The target is small ribosomal subunit protein uS10 from Caldicellulosiruptor bescii: MSKAQRMRIKLKSFDYKLLEQSAKKIVETAKNTGAEVSGPVPLPTDREVITIIRAPHKYKDSREQFEIKTHKRLIDIIKPTQKTVDALMRVELPAGVDIEIKLKEV

The starting binder is a 117-residue nanobody: QLQLVESGGGLVQAGGSLRLSCTASGSVILQGWFRQGPGKEREFVASIIVKEGATYYVDSVKGRFTISRDNAKNTLYLQMNSLKSEDTAVYYCAARDVKGATGLLHWGKGTRVTVSS

Backbone model:
């Protein structure tokens, strides 16, 4: 069994394509530093409904509903090294992709 | 827009010590120090994962440099002991923020460290 800490990276984005691109880039980046990588694994998508009222003088009861989906991915990096962290600090991600990092024991 | 302000650089004799500081204007997930010596590319020195506290160092500074954070002041420190002439460089604070709006690594302006023999 693994005896090392692992770095768990959670990615979130409203944009599915940006999220996939970012997840692939992080996995490739970590593998290039020699770290073992698990994932990316999809997590349940968060959904939020936003209701707005359109210009009231033209359509008194007019309303629009917008659905906002937050897509999520999970990546585990096994035995991250200084090179792994250096690479992750330098990796260029598109705007709109949030990153959360946690350390877990295996 | 995230801003990083470094301080603490200066001239020091070999074997001496300096402490660098870097205050961030907003929330960050990774913070660290890089350095650029004369004629060289910017190289990684040390980093800290802000919420977890885990630290990472380049091999050449292990045992001599200590990275730490004061979370209440949102300030990163680098304690540099047993300084050598090869540690002479401009030291840059770097951070990755928690919001995806930027997507980029943020850099400070740098603070110069000169180690004389």
């Amino acid at each position: 069994m693994s005896k090392a800490q692992r770095m768990r990276i959670k990615l979130k984005s409203f944009d599915y394509k940006l999220l996939e691109q970012s997840a692939k880039k992080i996995v490739e980046t970590a593998k290039n530093t020699g770290a073992e990588v698990s994932g990316p694994v999809p997590l349940p998508t968060d959904r939020e409904v936003i209701t707005i009222i359109r210009a009231p003088h033209k359509y008194k009861d007019s309303r629009e509903q917008f659905e906002i989906k937050t897509h999520k991915r999970l990546i585990d990096i096994i035995k991250p090294t200084q090179k792994t962290v250096d690479a992750l600090m330098r990796v260029e991600l598109p705007a709109g992709v949030d990153i959360e990092i946690k350390l877990k024991e295996v | 827009q995230l801003q990083l302000v470094e301080s603490g650089g200066g001239l020091v004799q070999a074997g001496g010590s300096l402490r660098l500081s870097c205050t961030a204007s907003g929330s960050v997930i990774l913070q660290g120090w890089f350095r650029q010596g004369p004629g060289k590319e910017r190289e990684f020195v040390a980093s800290i994962i802000v919420k977890e506290g885990a630290t990472y160092y380049v091999d050449s500074v292990k045992g001599r440099f200590t990275i730490s954070r004061d979370n209440a002041k949102n300030t990163l420190y680098l304690q540099m002991n047993s300084l050598k002439s090869e540690d002479t460089a401009v030291y840059y604070c770097a951070a990755r923020d928690v919001k995806g709006a930027t997507g980029l690594l943020h850099w400070g302006k740098g603070t110069r460290v000169t180690v004389s023999s």

Numbering is sequential along each chain and follows no antibody scheme. The site spans a target helix carrying Leu88, Met89 and Arg90, a loop from Val91 to Val97, and a strand carrying Ile99, Ile101 and Leu103. Binder Phe34 and Phe44 lie against the helix, Ile29 and Ile49 meet the strand, and Leu30 touches both. All structures and binding outcomes here are predictions, with no experimental measurements behind them.

## Mutant 1: E52S+V98S

If the binder acquires E52S+V98S, the complex is predicted to be less stable. In the starting design, binder Glu52 rests against target Lys102 and Leu103, while binder Val98 grazes target Asp98 and Ile99. The shorter serines may give up useful packing, but the mutant cannot be placed reliably. The starting design remains the incumbent, the best design so far.

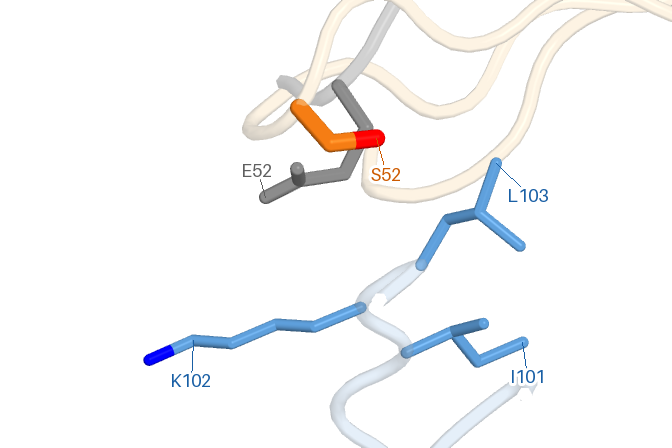
E52S beside target Ile101, Lys102 and Leu103, with the old side chain gray, the new one orange and target residues blue. Throughout, dashed lines are the polar contacts of just the one model drawn; some don't hold up in repeat predictions, and the text doesn't count them.

## Mutant 2: R96L+G100A

The prediction for R96L+G100A is impaired binding, so the incumbent stays. Binder Arg96 hydrogen-bonds to the backbone of target Leu88, Met89 and Val91, and binder Gly100 skims the target loop. A leucine side chain cannot donate hydrogen bonds, which suggests a cause, although the mutant's pose is uncertain and the two substitutions are not separated.

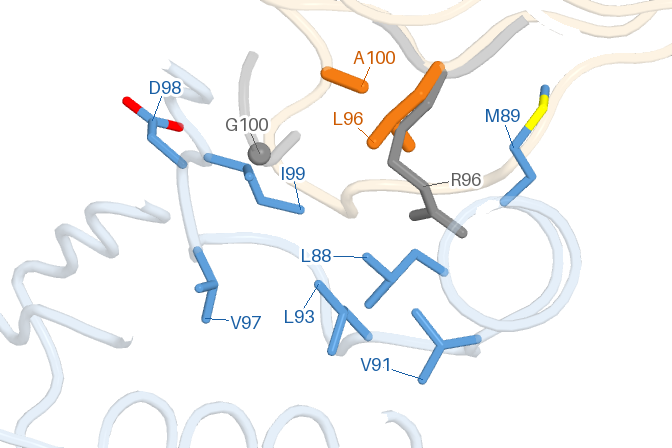
R96L+G100A laid onto the incumbent's pose, near target Leu88, Met89, Val91 and Val97.

## Mutant 3: A101P

The modeled complex suggests that A101P leaves binding about the same, and it is not kept. Alanine and proline both merely brush target Ala95. Proline restricts the backbone, but this peripheral binder position apparently gains little from that.

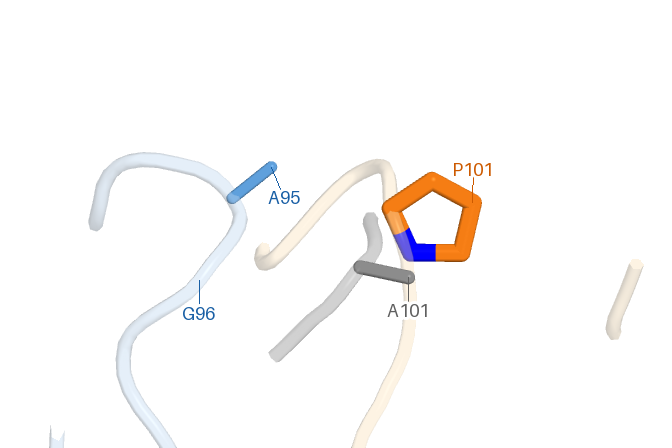
A101P beside target Ala95 and Gly96.

## Mutant 4: R96L+G103Y

With R96L+G103Y, the complex is expected to be less stable, and the pair is dropped. Leucine again removes the hydrogen-bonding group of binder Arg96. Binder Gly103 pairs its backbone with that of target Leu93, an approach that a bulky tyrosine might obstruct. No dependable pose emerges to distinguish these explanations.

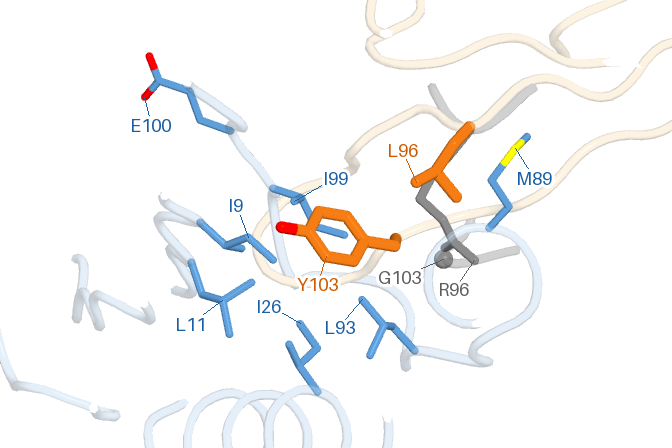
R96L+G103Y laid onto the incumbent's pose, with target residues including Met89, Leu93 and Ile99.

## Mutant 5: A94Y+T102Y

Modeling A94Y+T102Y gives weaker binding, leaving the incumbent in place. Binder Ala94 and Thr102 only lightly touch target Met89 and Ala95, respectively. Larger residues could fill such gaps, but this mutant has no well-defined placement, perhaps because one or both rings lack room.

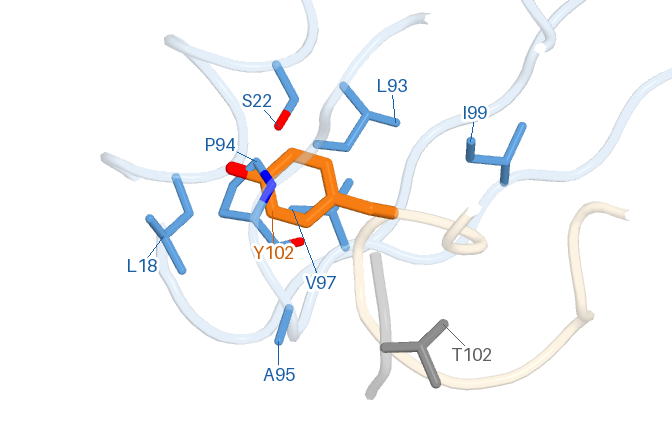
T102Y laid onto the incumbent's pose, near target Leu93, Pro94, Ala95 and Val97.

## Mutant 6: E52Q+V98L

The model suggests that E52Q+V98L loosens binding, so neither substitution is retained. Glutamine keeps the length of binder Glu52 but removes its charge beside target Lys102, while leucine enlarges binder Val98 near target Asp98 and Ile99. Lost electrostatic attraction would fit both this result and mutant 1, but both also alter position 98 and neither yields a trustworthy pose.

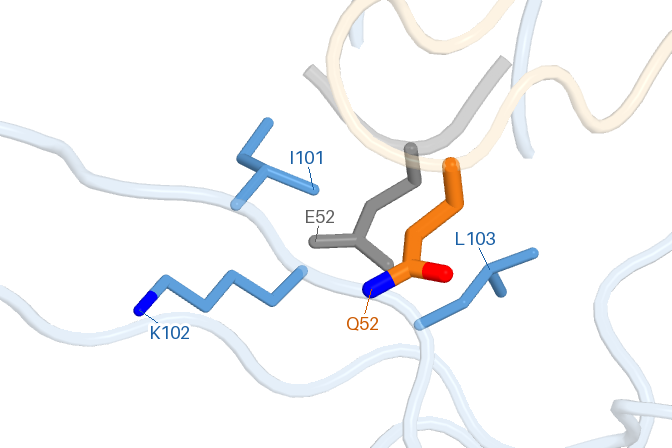
E52Q beside target Ile101, Lys102 and Leu103.

## Mutant 7: K51S+G103S

Once the binder acquires K51S+G103S, the complex is predicted to be more stable. Binder Lys51 has no persistent contact, whereas Ser51 hydrogen-bonds to the backbone of target Ile101. Binder Ser103, meanwhile, loses the backbone bond that glycine makes with target Leu93. A small polar residue may suit the edge of the target strand, but neither substitution is tested alone. Both carry forward in the new incumbent.

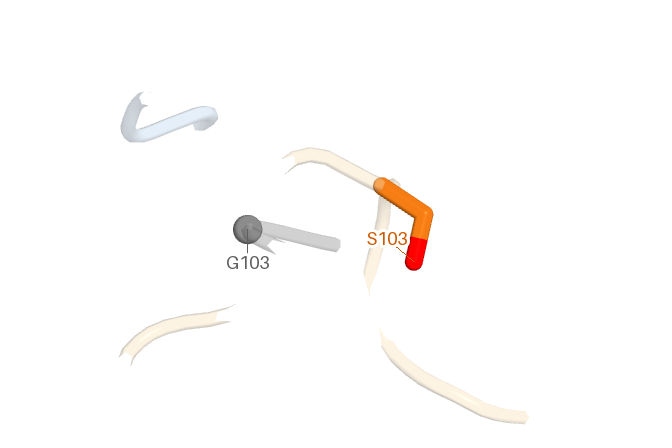
G103S, with the old binder laid onto the new pose and no target residue close enough to draw.

## Mutant 8: L105Q

The computed result for L105Q is greatly improved binding, and this mutant becomes the incumbent. Binder Leu105 packs against target Met89, whereas Gln105 lies against target Glu92 and hydrogen-bonds to it. An amide can partner this acidic residue in a way that a hydrocarbon cannot.

Elsewhere, binder Ile29 reaches target Ile101, binder Leu30 reaches target Leu88, and binder Val98 pairs backbones with target Ile99. The benefit may therefore come partly from a wider resettling of the interface.

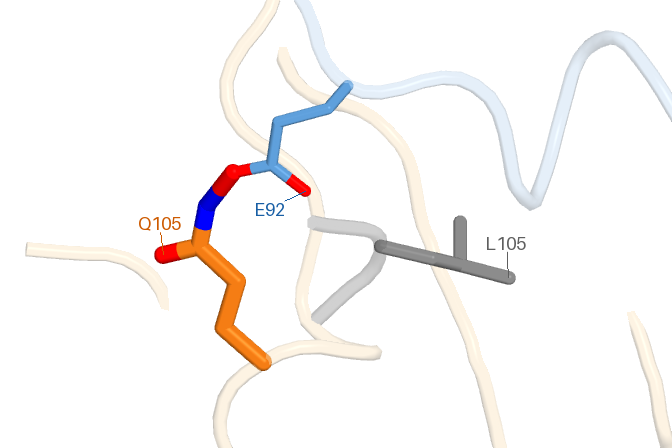
L105Q beside target Glu92, with the old binder laid onto the new pose.

## Mutant 9: I29A

The modeled complex indicates that I29A loosens binding sharply, so isoleucine stays. Binder Ile29 spans target Ile99 and Ile101, but alanine reaches only Ile101. A methyl group is probably too small to cover this hydrophobic face of the strand.

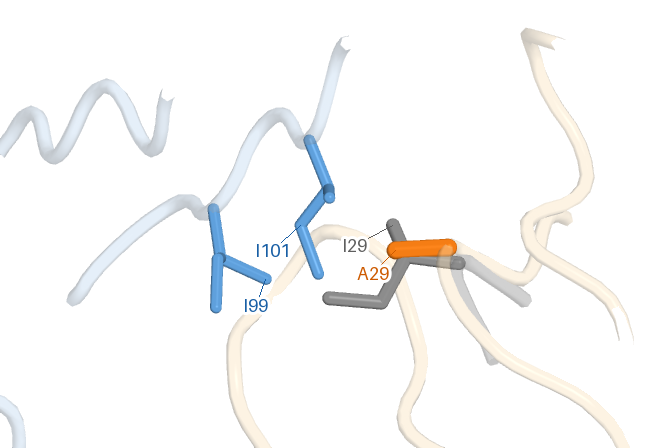
I29A beside target Ile99 and Ile101.

## Mutant 10: K99R+G100A

Given K99R+G100A, the complex is expected to be less stable, and the incumbent stands. Binder Lys99 forms a salt bridge with target Asp98, which arginine scarcely contacts despite having the same charge. Binder Ala100 gains a backbone bond to target Val97 and packing against Ile99. However, binder Gln105 leaves target Glu92, and binder Thr102 loses its bond to the backbone of target Met89. These losses seem to outweigh the gains.

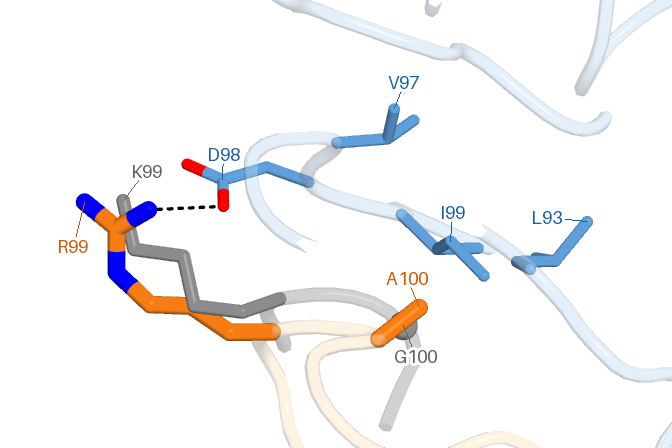
K99R+G100A beside target Leu93, Val97, Asp98 and Ile99.

## Mutant 11: R96L

For R96L alone, the prediction is severely impaired binding, and arginine is retained. Binder Arg96 bonds to the backbone of target Leu88, Met89 and Val91 and packs against Val91 and Leu93. Leucine keeps only a glancing contact with Leu88, and binder Leu30, Thr102 and Gln105 also lose interactions. Backbone carbonyls exposed at the end of a helix welcome a positive hydrogen-bond donor, which likely explains the cost.

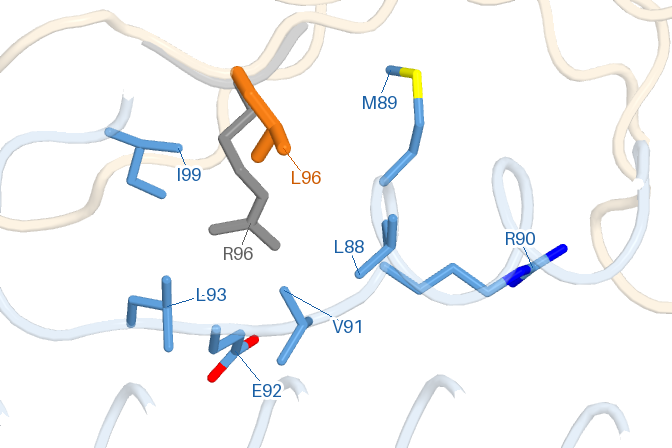
R96L beside target Leu88 through Leu93 and Ile99.

## Mutant 12: A94F

Relative to the incumbent, A94F is modeled to loosen binding greatly and is discarded. Binder Ala94 just reaches target Met89, and with phenylalanine no convincing bound arrangement appears. Together with the tyrosine in mutant 5, this suggests too little space for an aromatic ring.

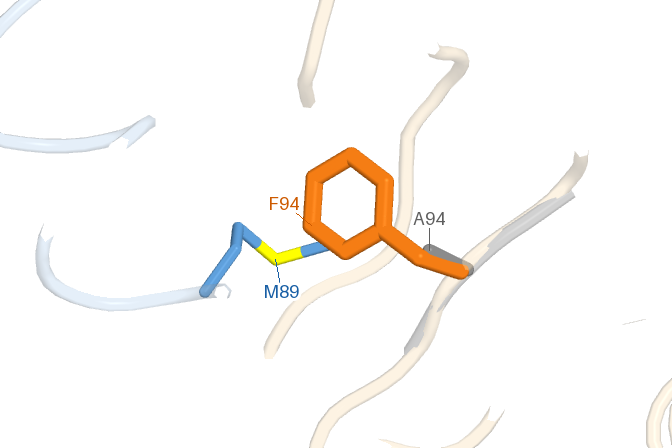
A94F laid onto the incumbent's pose, beside target Met89.

## Mutant 13: I49S

If the binder takes on I49S, the predicted complex is far less stable, so the incumbent holds. Binder Ile49 nestles against target Ile101 and Leu103. The mutant's position is unresolved, but a small polar serine presumably leaves these nonpolar side chains poorly covered.

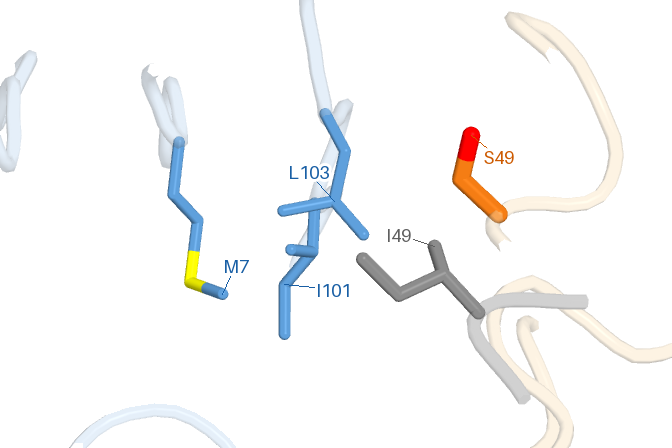
I49S beside target Met7, Ile101 and Leu103.

## Mutant 14: R96K

Modeling R96K gives essentially unaltered binding, and the incumbent keeps arginine. Binder Lys96 preserves the bonds to the backbone of target Leu88, Met89 and Val91. Other contacts shift: binder Leu104 and Gln105 gain interactions, while binder Leu30, Val98 and Thr102 lose some. The contrast with leucine suggests that a long, positively charged donor is what matters here.

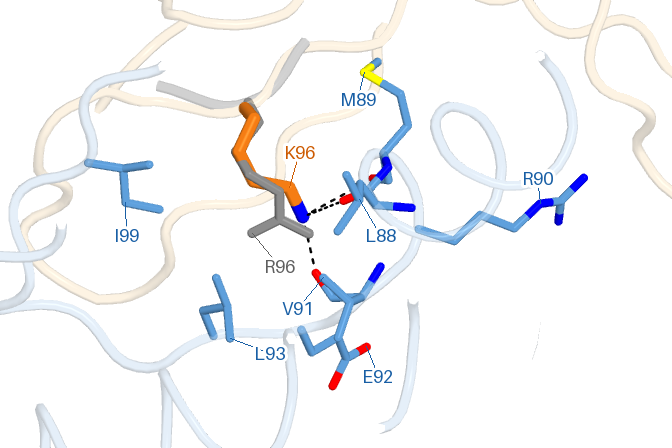
R96K beside target Leu88 through Leu93 and Ile99.

## Mutant 15: E52W

The model suggests that E52W weakens binding drastically, and it is set aside. Binder Glu52 lies along target Lys102 and Leu103, while the tryptophan mutant finds no clear pose. Added bulk may contribute, though loss of the negative charge is common to all the replacements tried at this position.

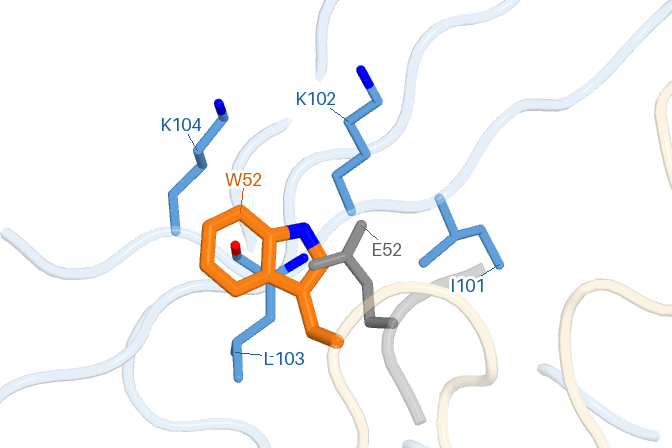
E52W beside target Ile101, Lys102, Leu103 and Lys104.

## Mutant 16: D97G+V98A

With D97G+V98A, the complex is expected to be about as stable as before, and the pair is not adopted. Binder position 97 makes no lasting contact either way. Binder Ala98 keeps the backbone pairing with target Ile99, which needs no valine side chain. New contacts from binder Gly100 and Ser103 may offset losses that include the salt bridge to target Asp98.

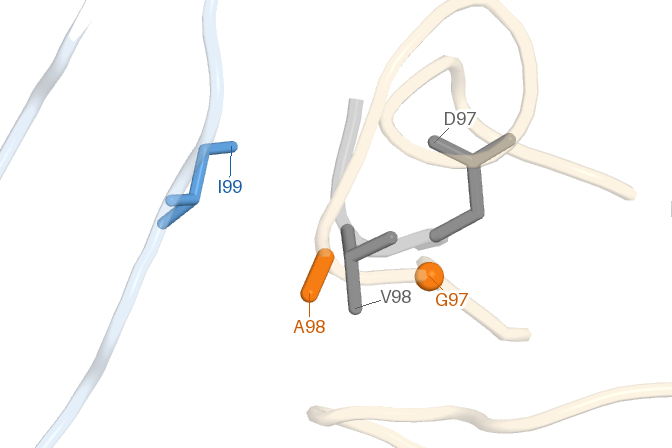
D97G+V98A beside target Ile99.

## The resulting design

The best design overall carries K51S+G103S+L105Q: QLQLVESGGGLVQAGGSLRLSCTASGSVILQGWFRQGPGKEREFVASIIVSEGATYYVDSVKGRFTISRDNAKNTLYLQMNSLKSEDTAVYYCAARDVKGATSLQHWGKGTRVTVSS

It is predicted to bind far better than the starting design, with moderate confidence in the modeled interface.

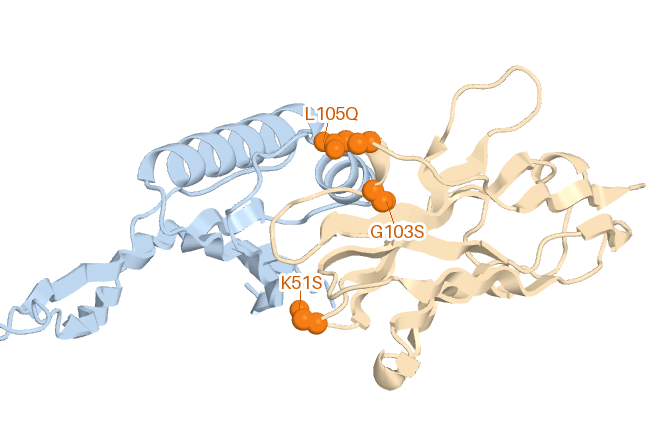
The whole final complex, with the target pale blue, the binder pale orange and the K51S+G103S+L105Q side chains as orange spheres.

Against this target, the predictions favor hydrophobic cover for the strand, supplied by binder Ile29 and Ile49, and a positive donor at the helix end, supplied by arginine or lysine at binder position 96. Binder Leu30, Phe34, Phe44 and Tyr56 also pack along the helix, although no mutant tests them.

Around this core, they favor binder Gln105 facing target Glu92 and binder Glu52 beside target Lys102. Support for binder Ser51 and Ser103, and for the Lys99 salt bridge, comes only from paired substitutions. Binder positions 97, 98 and 101 tolerate some change. The predictions argue against shrinking binder Ile29 or Ile49, putting a nonpolar side chain at 96, or introducing an aromatic ring at 52 or 94.